# Substitutions in a minibinder against a Bacillota cupin type-2 domain-containing protein

The target was a cupin type-2 domain-containing protein from Bacillota.

Target sequence: MEKINIADILEFTAEKSARKAIFKAGSLDTGLLLYAPGQTTPDHKHSDIDEVFYVISGKGTISINKEEISVKEKDIIFSPAGETHGFHNTSSDNWVVLQIKIDISSKE

Starting binder: QDYRDYFNLNDEEDRDIVKYGVELLIELYPEFKEYAKENGLELTLDNLIDFYYKKYGLSRNKETEYAFRPASEDPEFKEYLKKQ

In silico complex, binder last:
Amino acid sequence: MEKINIADILEFTAEKSARKAIFKAGSLDTGLLLYAPGQTTPDHKHSDIDEVFYVISGKGTISINKEEISVKEKDIIFSPAGETHGFHNTSSDNWVVLQIKIDISSKE
Amino acid sequence: QDYRDYFNLNDEEDRDIVKYGVELLIELYPEFKEYAKENGLELTLDNLIDFYYKKYGLSRNKETEYAFRPASEDPEFKEYLKKQ
């Protein structure tokens, strides 16, 4: 059993959005996505990874399959393998998103 | 020039971002070519990027446009263009 408090790993950078690794075990990869105002992750996809996002604090815009959705604190988003996604902090506040990745490449 | 250092292709996530940019440029090109002809536009990367935002109604951001630059230099995209 492992436990952390996200307050202990919050770090925003001026140049580029950040990802802080939390847990990585087997097919599970958990991390924290950290966007200062105006920061982005451009659209991309992973063929064999399911992703869940939980908005811990702040608000922003997620691009899913080339459609933008506004999200805010406590929103939960599922992005299945092969779906494209990107992130844009369109707000004036810091935006913090929990990311849970499940590698499904071993499923047939 | 700022875009040249933004993505590190030794990094897996940055590679995935640029690779998806290549797929997008290729996917969009046939429709862009018709759009450019109808509107008297040159077939430039800048006009293709503008078309991407117009087509999908997405919010513009510097980092996505930065991904299209190395994507346009990718051998796969260049080879695609030779066949057009």
């Amino acid at each position: 059993m492992e436990k952390i408090n996200i307050a202990d790993i919050l770090e925003f950078t001026a140049e580029k959005s950040a990802r802080k690794a939390i847990f990585k075990a087997g097919s599970l990869d958990t991390g924290l996505l950290l966007y200062a105002p105006g920061q982005t992750t451009p659209d991309h996809k992973h063929s064999d990874i399911d992703e869940v996002f939980y908005v811990i604090s702040g608000k922003g815009t997620i691009s899913i399959n080339k459609e933008e959705i506004s999200v805010k604190e406590k929103d939960i988003i599922f992005s299945p393998a092969g779906e494209t996604h990107g992130f844009h902090n369109t707000s004036s506040d810091n935006w913090v998103v929990l990311q849970i990745k499940i590698d499904i490449s071993s499923k047939e | 020039q700022d875009y040249r250092d933004y993505f590190n292709l030794n990094d897996e996530e940055d590679r995935d971002i640029v690779k998806y940019g290549v797929e997008l440029l290729i996917e969009l090109y046939p429709e862009f070519k018709e759009y450019a002809k109808e509107n008297g536009l040159e077939l430039t990367l800048d006009n293709l990027i503008d078309f991407y935002y117009k087509k999908y109604g997405l919010s513009r951001n510097k980092e996505t446009e930065y991904a299209f630059r190395p994507a346009s230099e990718d051998p796969e995209f260049k080879e695609y263009l030779k066949k057009q």

All structures and effects described here were computed, and none was confirmed by experiment.

## F7H + D16E + I17A + Y20I

Predicted affinity fell sharply with F7H + D16E + I17A + Y20I, and the starting design remained the baseline. There, binder Phe7 and Ile17 rested on target Pro42, with Ile17 also touching His44. Binder Asp16 hydrogen-bonded to target His46, and Tyr20 lay across target Asp43, His44, Lys45 and Thr84. The mutant could not be placed reliably. Shrinking residues 17 and 20 plausibly stripped helix 2 of packing surface, but the four effects could not be separated.

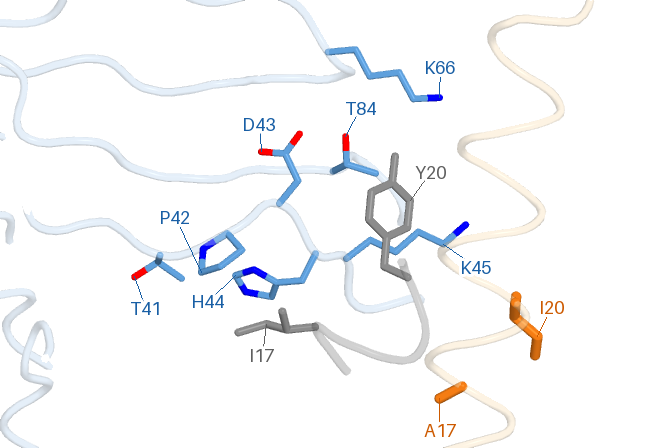
Y20I and I17A overlaid on the earlier pose near target Pro42 to Lys45, with old side chains gray, new ones orange and target residues blue. In every panel, a dashed line is a polar contact in that particular model; the description keeps to bonds found in a majority of the models.

## Y52F

Y52F lowered predicted affinity and was discarded. Tyr52, in binder helix 3, had only grazed target Asp43, yet removing its hydroxyl left the binding pose uncertain. So faint a contact did not readily explain the loss.

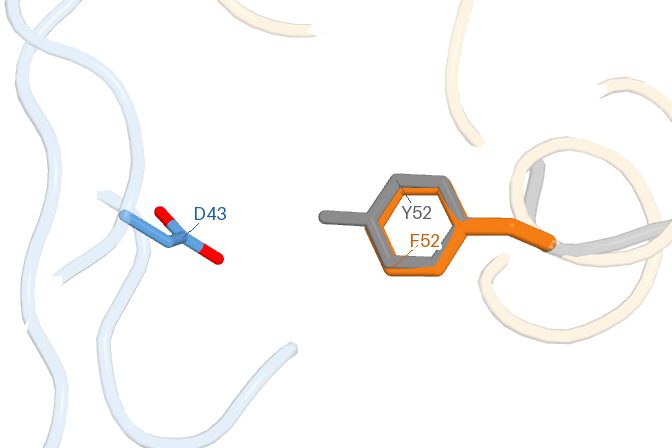
Y52F superimposed on the earlier pose, beside target Asp43.

## L24I

With L24I, predicted affinity dropped steeply, so the baseline stood. Leu24 in binder helix 2 had packed against target Lys66, whereas the mutant yielded no dependable complex. Isoleucine matches leucine in size but branches nearer the backbone, which may have suited either the helix or the fit against lysine less well.

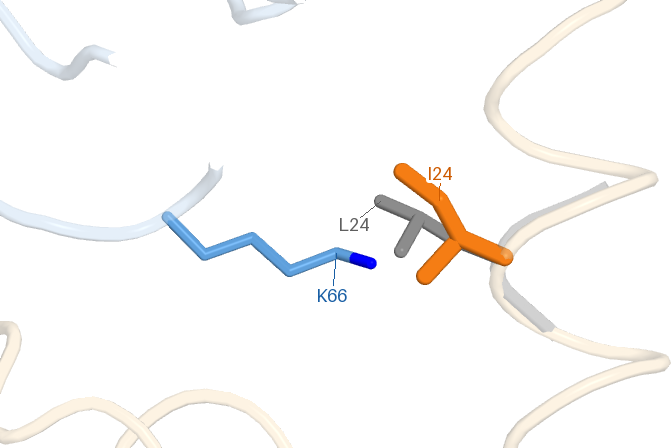
L24I laid onto the earlier pose, next to target Lys66.

## E13L + L58R + N61S + P70F

Predicted affinity rose with E13L + L58R + N61S + P70F, which became the baseline. In the binder loop after helix 3, Leu58 had packed against target Lys66 and Glu68. Arg58 formed salt bridges with target Asp43 and Glu68 and a hydrogen bond to Ser63, as suits a long cationic side chain among acidic and polar neighbors. In helix 2, Leu13 settled on target His44, which Glu13 had only brushed.

Binder Ser61 touched target Thr40 as Asn61 had, position 70 made no lasting contact, and Phe7 lost its packing on target Pro42. Arg58 and Leu13 were plausible contributors, but neither was tested alone.

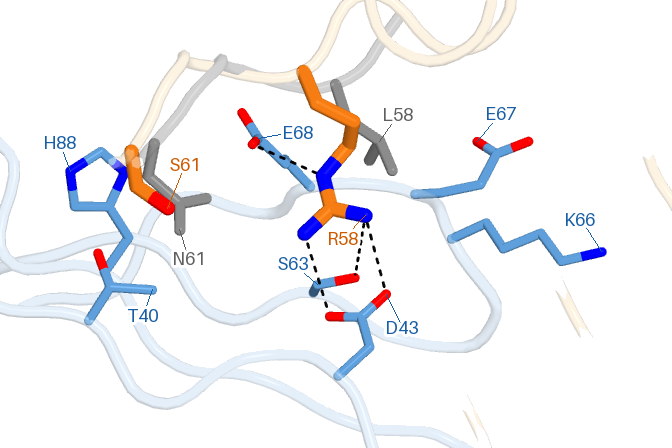
L58R and N61S with target Thr40, Asp43, Ser63, Lys66 and Glu68.

## Y20W + E63Y

Y20W + E63Y brought a large fall in predicted affinity and was rejected. Binder Trp20 kept target Asp43 and His44 but lost Lys45 and Thr84. In helix 4, Glu63 had packed on target Thr40 and Pro42 and hydrogen-bonded to the Thr40 backbone. Tyr63 lacked that bond, though its packing extended to Lys16 and Thr41.

Elsewhere, binder Lys62 gained a salt bridge with target Glu15, but binder Glu12 approached the like-charged target Asp29. Binder Leu24, Ser59 and Ala67 lost contacts with target Lys66, Glu68 and Pro42, respectively. The larger rings may have shifted the whole binder.

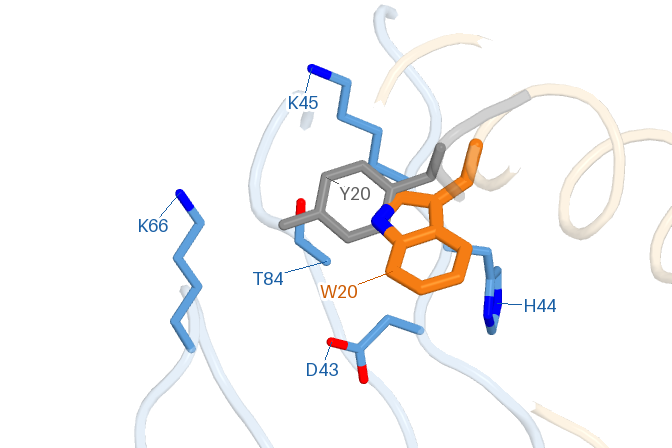
Y20W with target Asp43, His44, Lys45 and Thr84.

## L24F + E27D

Predicted affinity declined with L24F + E27D, leaving the baseline in place. Binder Phe24 still packed on target Lys66, but Asp27 lost the salt bridge that Glu27 had made with it, perhaps because aspartate is one carbon shorter. The binder loop also gave up hydrogen bonds from Arg58 to target Ser63 and from the Ser59 backbone to target Glu68. Either substitution could have been responsible.

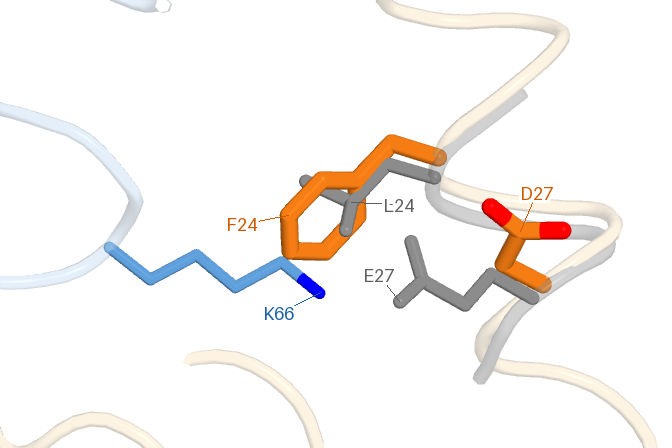
L24F and E27D beside target Lys66.

## Y6W + L45I

Y6W + L45I raised predicted affinity, and both substitutions were carried forward. In binder helix 1, Trp6 preserved the packing and backbone hydrogen bond that Tyr6 had made with target Lys16, and it also packed on Glu15. A broad indole ring can cover the aliphatic stems of such charged residues. Position 45 in helix 3 had no persistent target contact before or after, making Trp6 the likelier, though unproven, source of the gain.

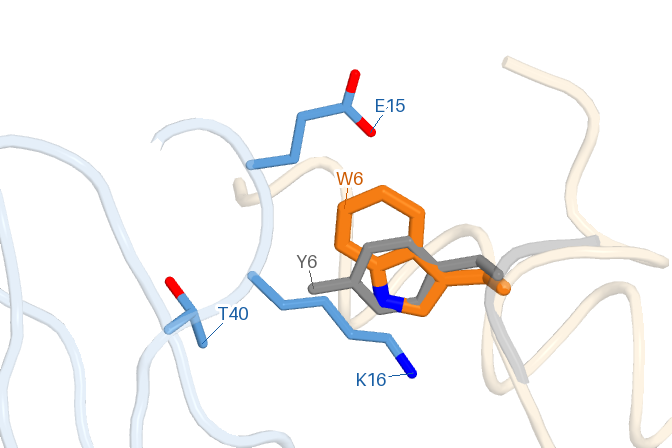
Y6W with target Glu15, Lys16 and Thr40.

## E27D + E63R

The E27D + E63R mutant had lower predicted affinity and was set aside. Binder Asp27 lost what was now only a marginal contact with target Lys66. Arg63 kept target Pro42, packed on Lys16, and hydrogen-bonded to Ser17 and the Thr40 backbone, while binder Ser59 lost a hydrogen bond to target Glu68. The new bonds evidently did not compensate. Positive charge near target Lys16 may have been a cost, although Asp27 could also have contributed.

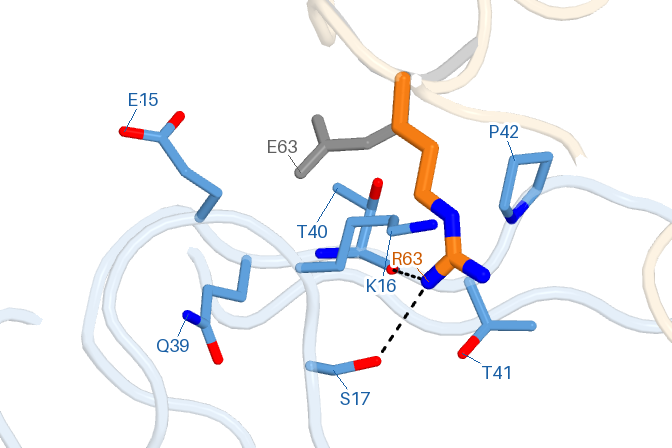
E63R with target Lys16, Ser17, Thr40 and Pro42.

## S59T

Predicted affinity increased with S59T, which entered the baseline. Binder Thr59 retained serine's backbone and side-chain hydrogen bonds to target Glu68 and added packing on His88, while binder Asp16 stopped packing on target His46. Threonine keeps the hydroxyl and adds a methyl group, so it probably gained surface contact without sacrificing polar bonds.

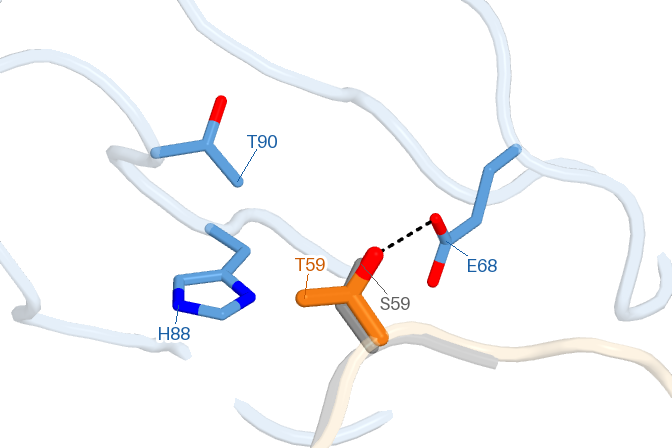
S59T with target Glu68, His88 and Thr90.

## E63Y

On its own, E63Y reduced predicted affinity and was not kept. Binder Glu63 had packed on target Thr40 and Pro42, whereas Tyr63 lay against Lys16, Thr41 and Pro42. Binder Thr59 lost its hydrogen bonds to target Glu68, and Leu24 left target Lys66. Binder Asp16 regained packing on target His46, and Glu12 paired with target Lys101 but again neared Asp29. As in the earlier Tyr63 mutant, a local gain in packing seemed to come at the expense of contacts elsewhere.

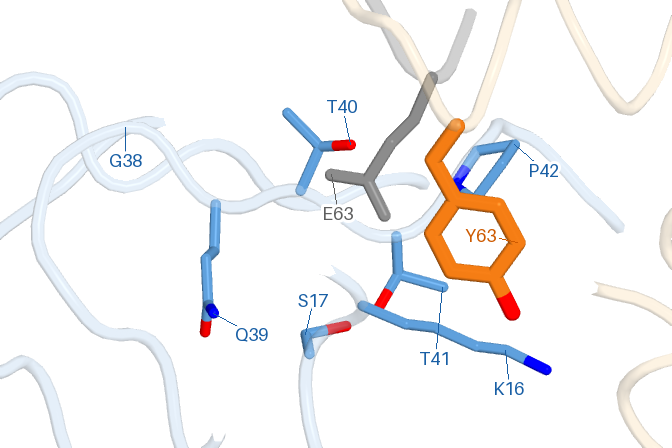
E63Y with target Lys16, Thr40, Thr41 and Pro42.

## L24I + K62E + E63M + A67I

A steep fall in predicted affinity followed L24I + K62E + E63M + A67I, and the baseline was retained. Binder Leu24 had contacted target Lys66, Lys62 had skimmed Glu15, and Glu63 and Ala67 had both rested on Pro42. No trustworthy pose emerged for the mutant. L24I had already been damaging alone, so the result said little about the other substitutions, although Glu62 might have repelled target Glu15 and Ile67 might have crowded Pro42.

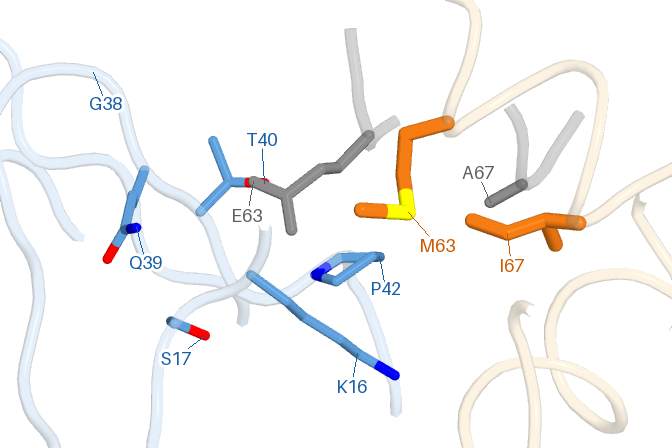
E63M and A67I near target Lys16, Thr40 and Pro42.

## R69K

Predicted affinity was essentially unchanged by R69K, and Arg69 stayed in the baseline. Neither side chain at this helix 4 position engaged the target steadily, and the charge was conserved. Binder Glu63 gained a hydrogen bond to target Thr40 without evident benefit.

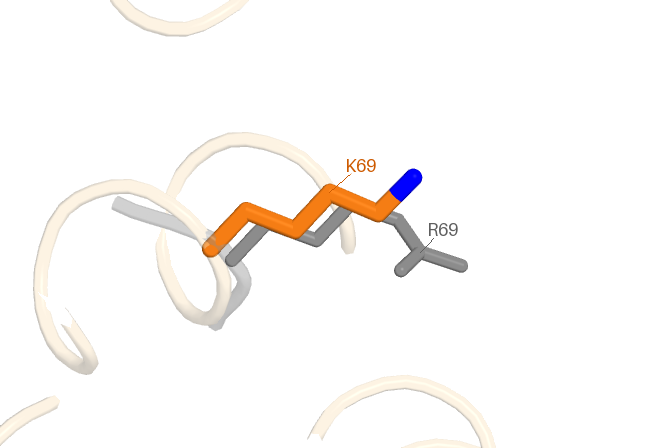
R69K, with no target residue close enough to draw.

## L24A + K62I

L24A + K62I decreased predicted affinity and was dropped. Binder Ala24 no longer reached target Lys66, and Ile62 lost the light touch of Lys62 on target Glu15. Binder Tyr20 exchanged packing on target Lys45 for a hydrogen bond to Lys66, and Glu63 bonded to target Thr40. Losing leucine's packing was a plausible cause, though K62I could not be excluded.

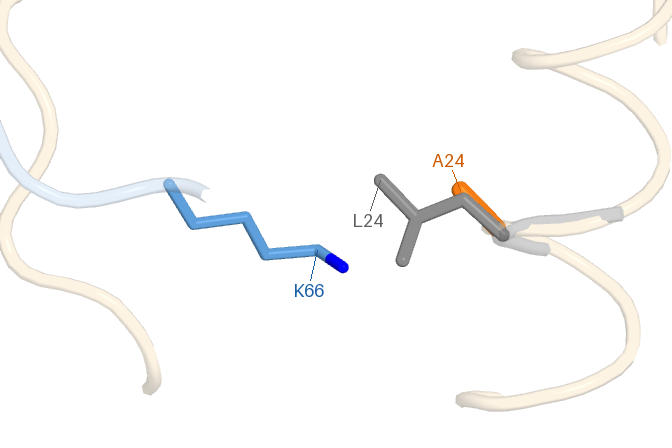
L24A beside target Lys66.

## L13V + R60I + K62Y + E63K

Predicted affinity fell a long way with L13V + R60I + K62Y + E63K, so none was adopted. Binder Leu13 had packed on target His44, and Glu63 on Thr40 and Pro42, while Arg60 and Lys62 had made only glancing contacts with target His88 and Glu15. The mutant's position on the target was too uncertain to assign contacts. Valine's shorter reach and a positive charge near target Lys16 were possible, unseparated causes.

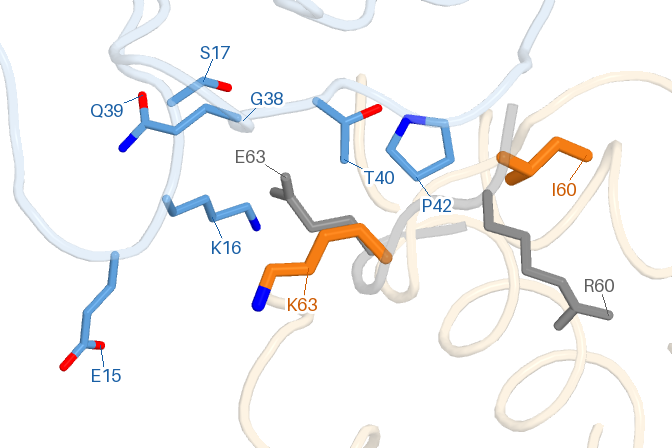
E63K and R60I, with target Glu15, Lys16, Thr40 and Pro42 among the residues drawn.

## W6Y + L13E + T59S + S61N

W6Y + L13E + T59S + S61N, which restored four starting residues, lowered predicted affinity greatly and did not replace the baseline. Binder Tyr6 held target Lys16 but lost Glu15, and Glu13 merely brushed Thr41 and His44. Ser59 lost the hydrogen bonds to target Glu68 and scarcely reached His88. Asn61 still touched target Thr40, and binder Asp16 gained packing on target His44 and His46. Since Arg58 remained, it apparently could not sustain the earlier gains without these residues.

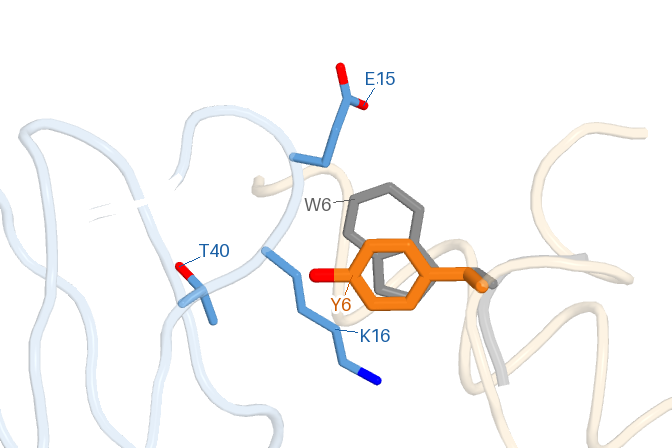
W6Y with target Glu15, Lys16 and Thr40.

## L48Q

L48Q left predicted affinity about level, and Leu48 was kept. This position in binder helix 3 had no stable target contact as either residue, which probably explained why a polar replacement mattered so little.

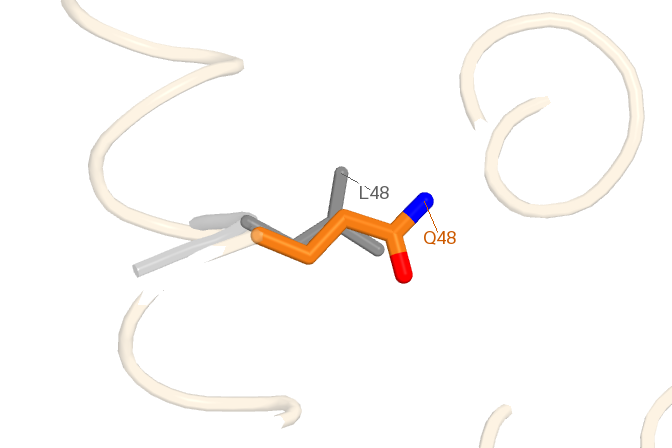
L48Q, with no target residue near enough to be shown.

## The final design and what the target favors

The best design carried Y6W + E13L + L45I + L58R + S59T + N61S + P70F. Its predicted affinity was far above that of the start, and its interface was modelled with confidence.

Final binder: QDYRDWFNLNDELDRDIVKYGVELLIELYPEFKEYAKENGLELTIDNLIDFYYKKYGRTRSKETEYAFRFASEDPEFKEYLKKQ

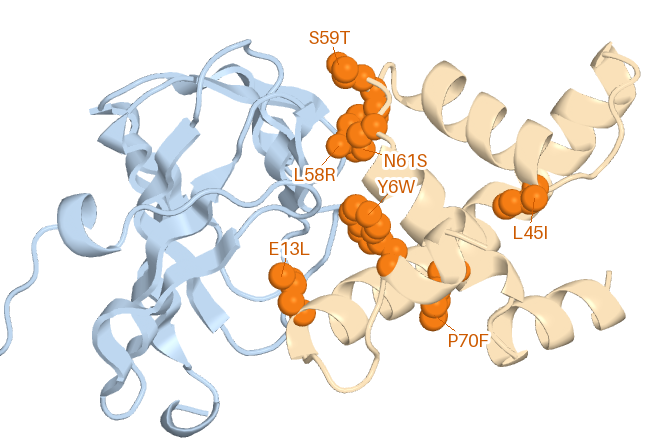
The final complex, with the target pale blue, the binder pale orange and side chains that differ from the start as orange spheres.

The predictions favored a binder whose helix 2 covered the target loop from Pro42 to His46. Binder Leu13 and Ile17 supplied nonpolar packing, Tyr20 an aromatic ring, Asp16 a hydrogen bond to His46, and Glu23 a salt bridge with Lys45. At target Glu15 and Lys16, the favored arrangement was a large aromatic at binder position 6, with acidic Asp14 pairing with Lys16.

Target Lys66 was covered by binder Leu24 and Tyr56. Nearby, the predictions favored a long cationic side chain at binder position 58 for target Asp43 and Glu68, and threonine at 59 for Glu68 and His88. Of the retained substitutions, only S59T showed its benefit in isolation. Binder Ser61, Glu63 and Ala67 completed the interface over target Thr40 and Pro42.

The clearest substitutions to avoid were L24I, Y52F and E63Y, each of which lowered predicted affinity alone. Every mutant that replaced binder Tyr20, Leu24, Glu27 or Glu63 fared worse, though usually alongside other changes. Added contacts were favored when they left the existing ones largely intact, especially the hydrogen bonds to target Glu68.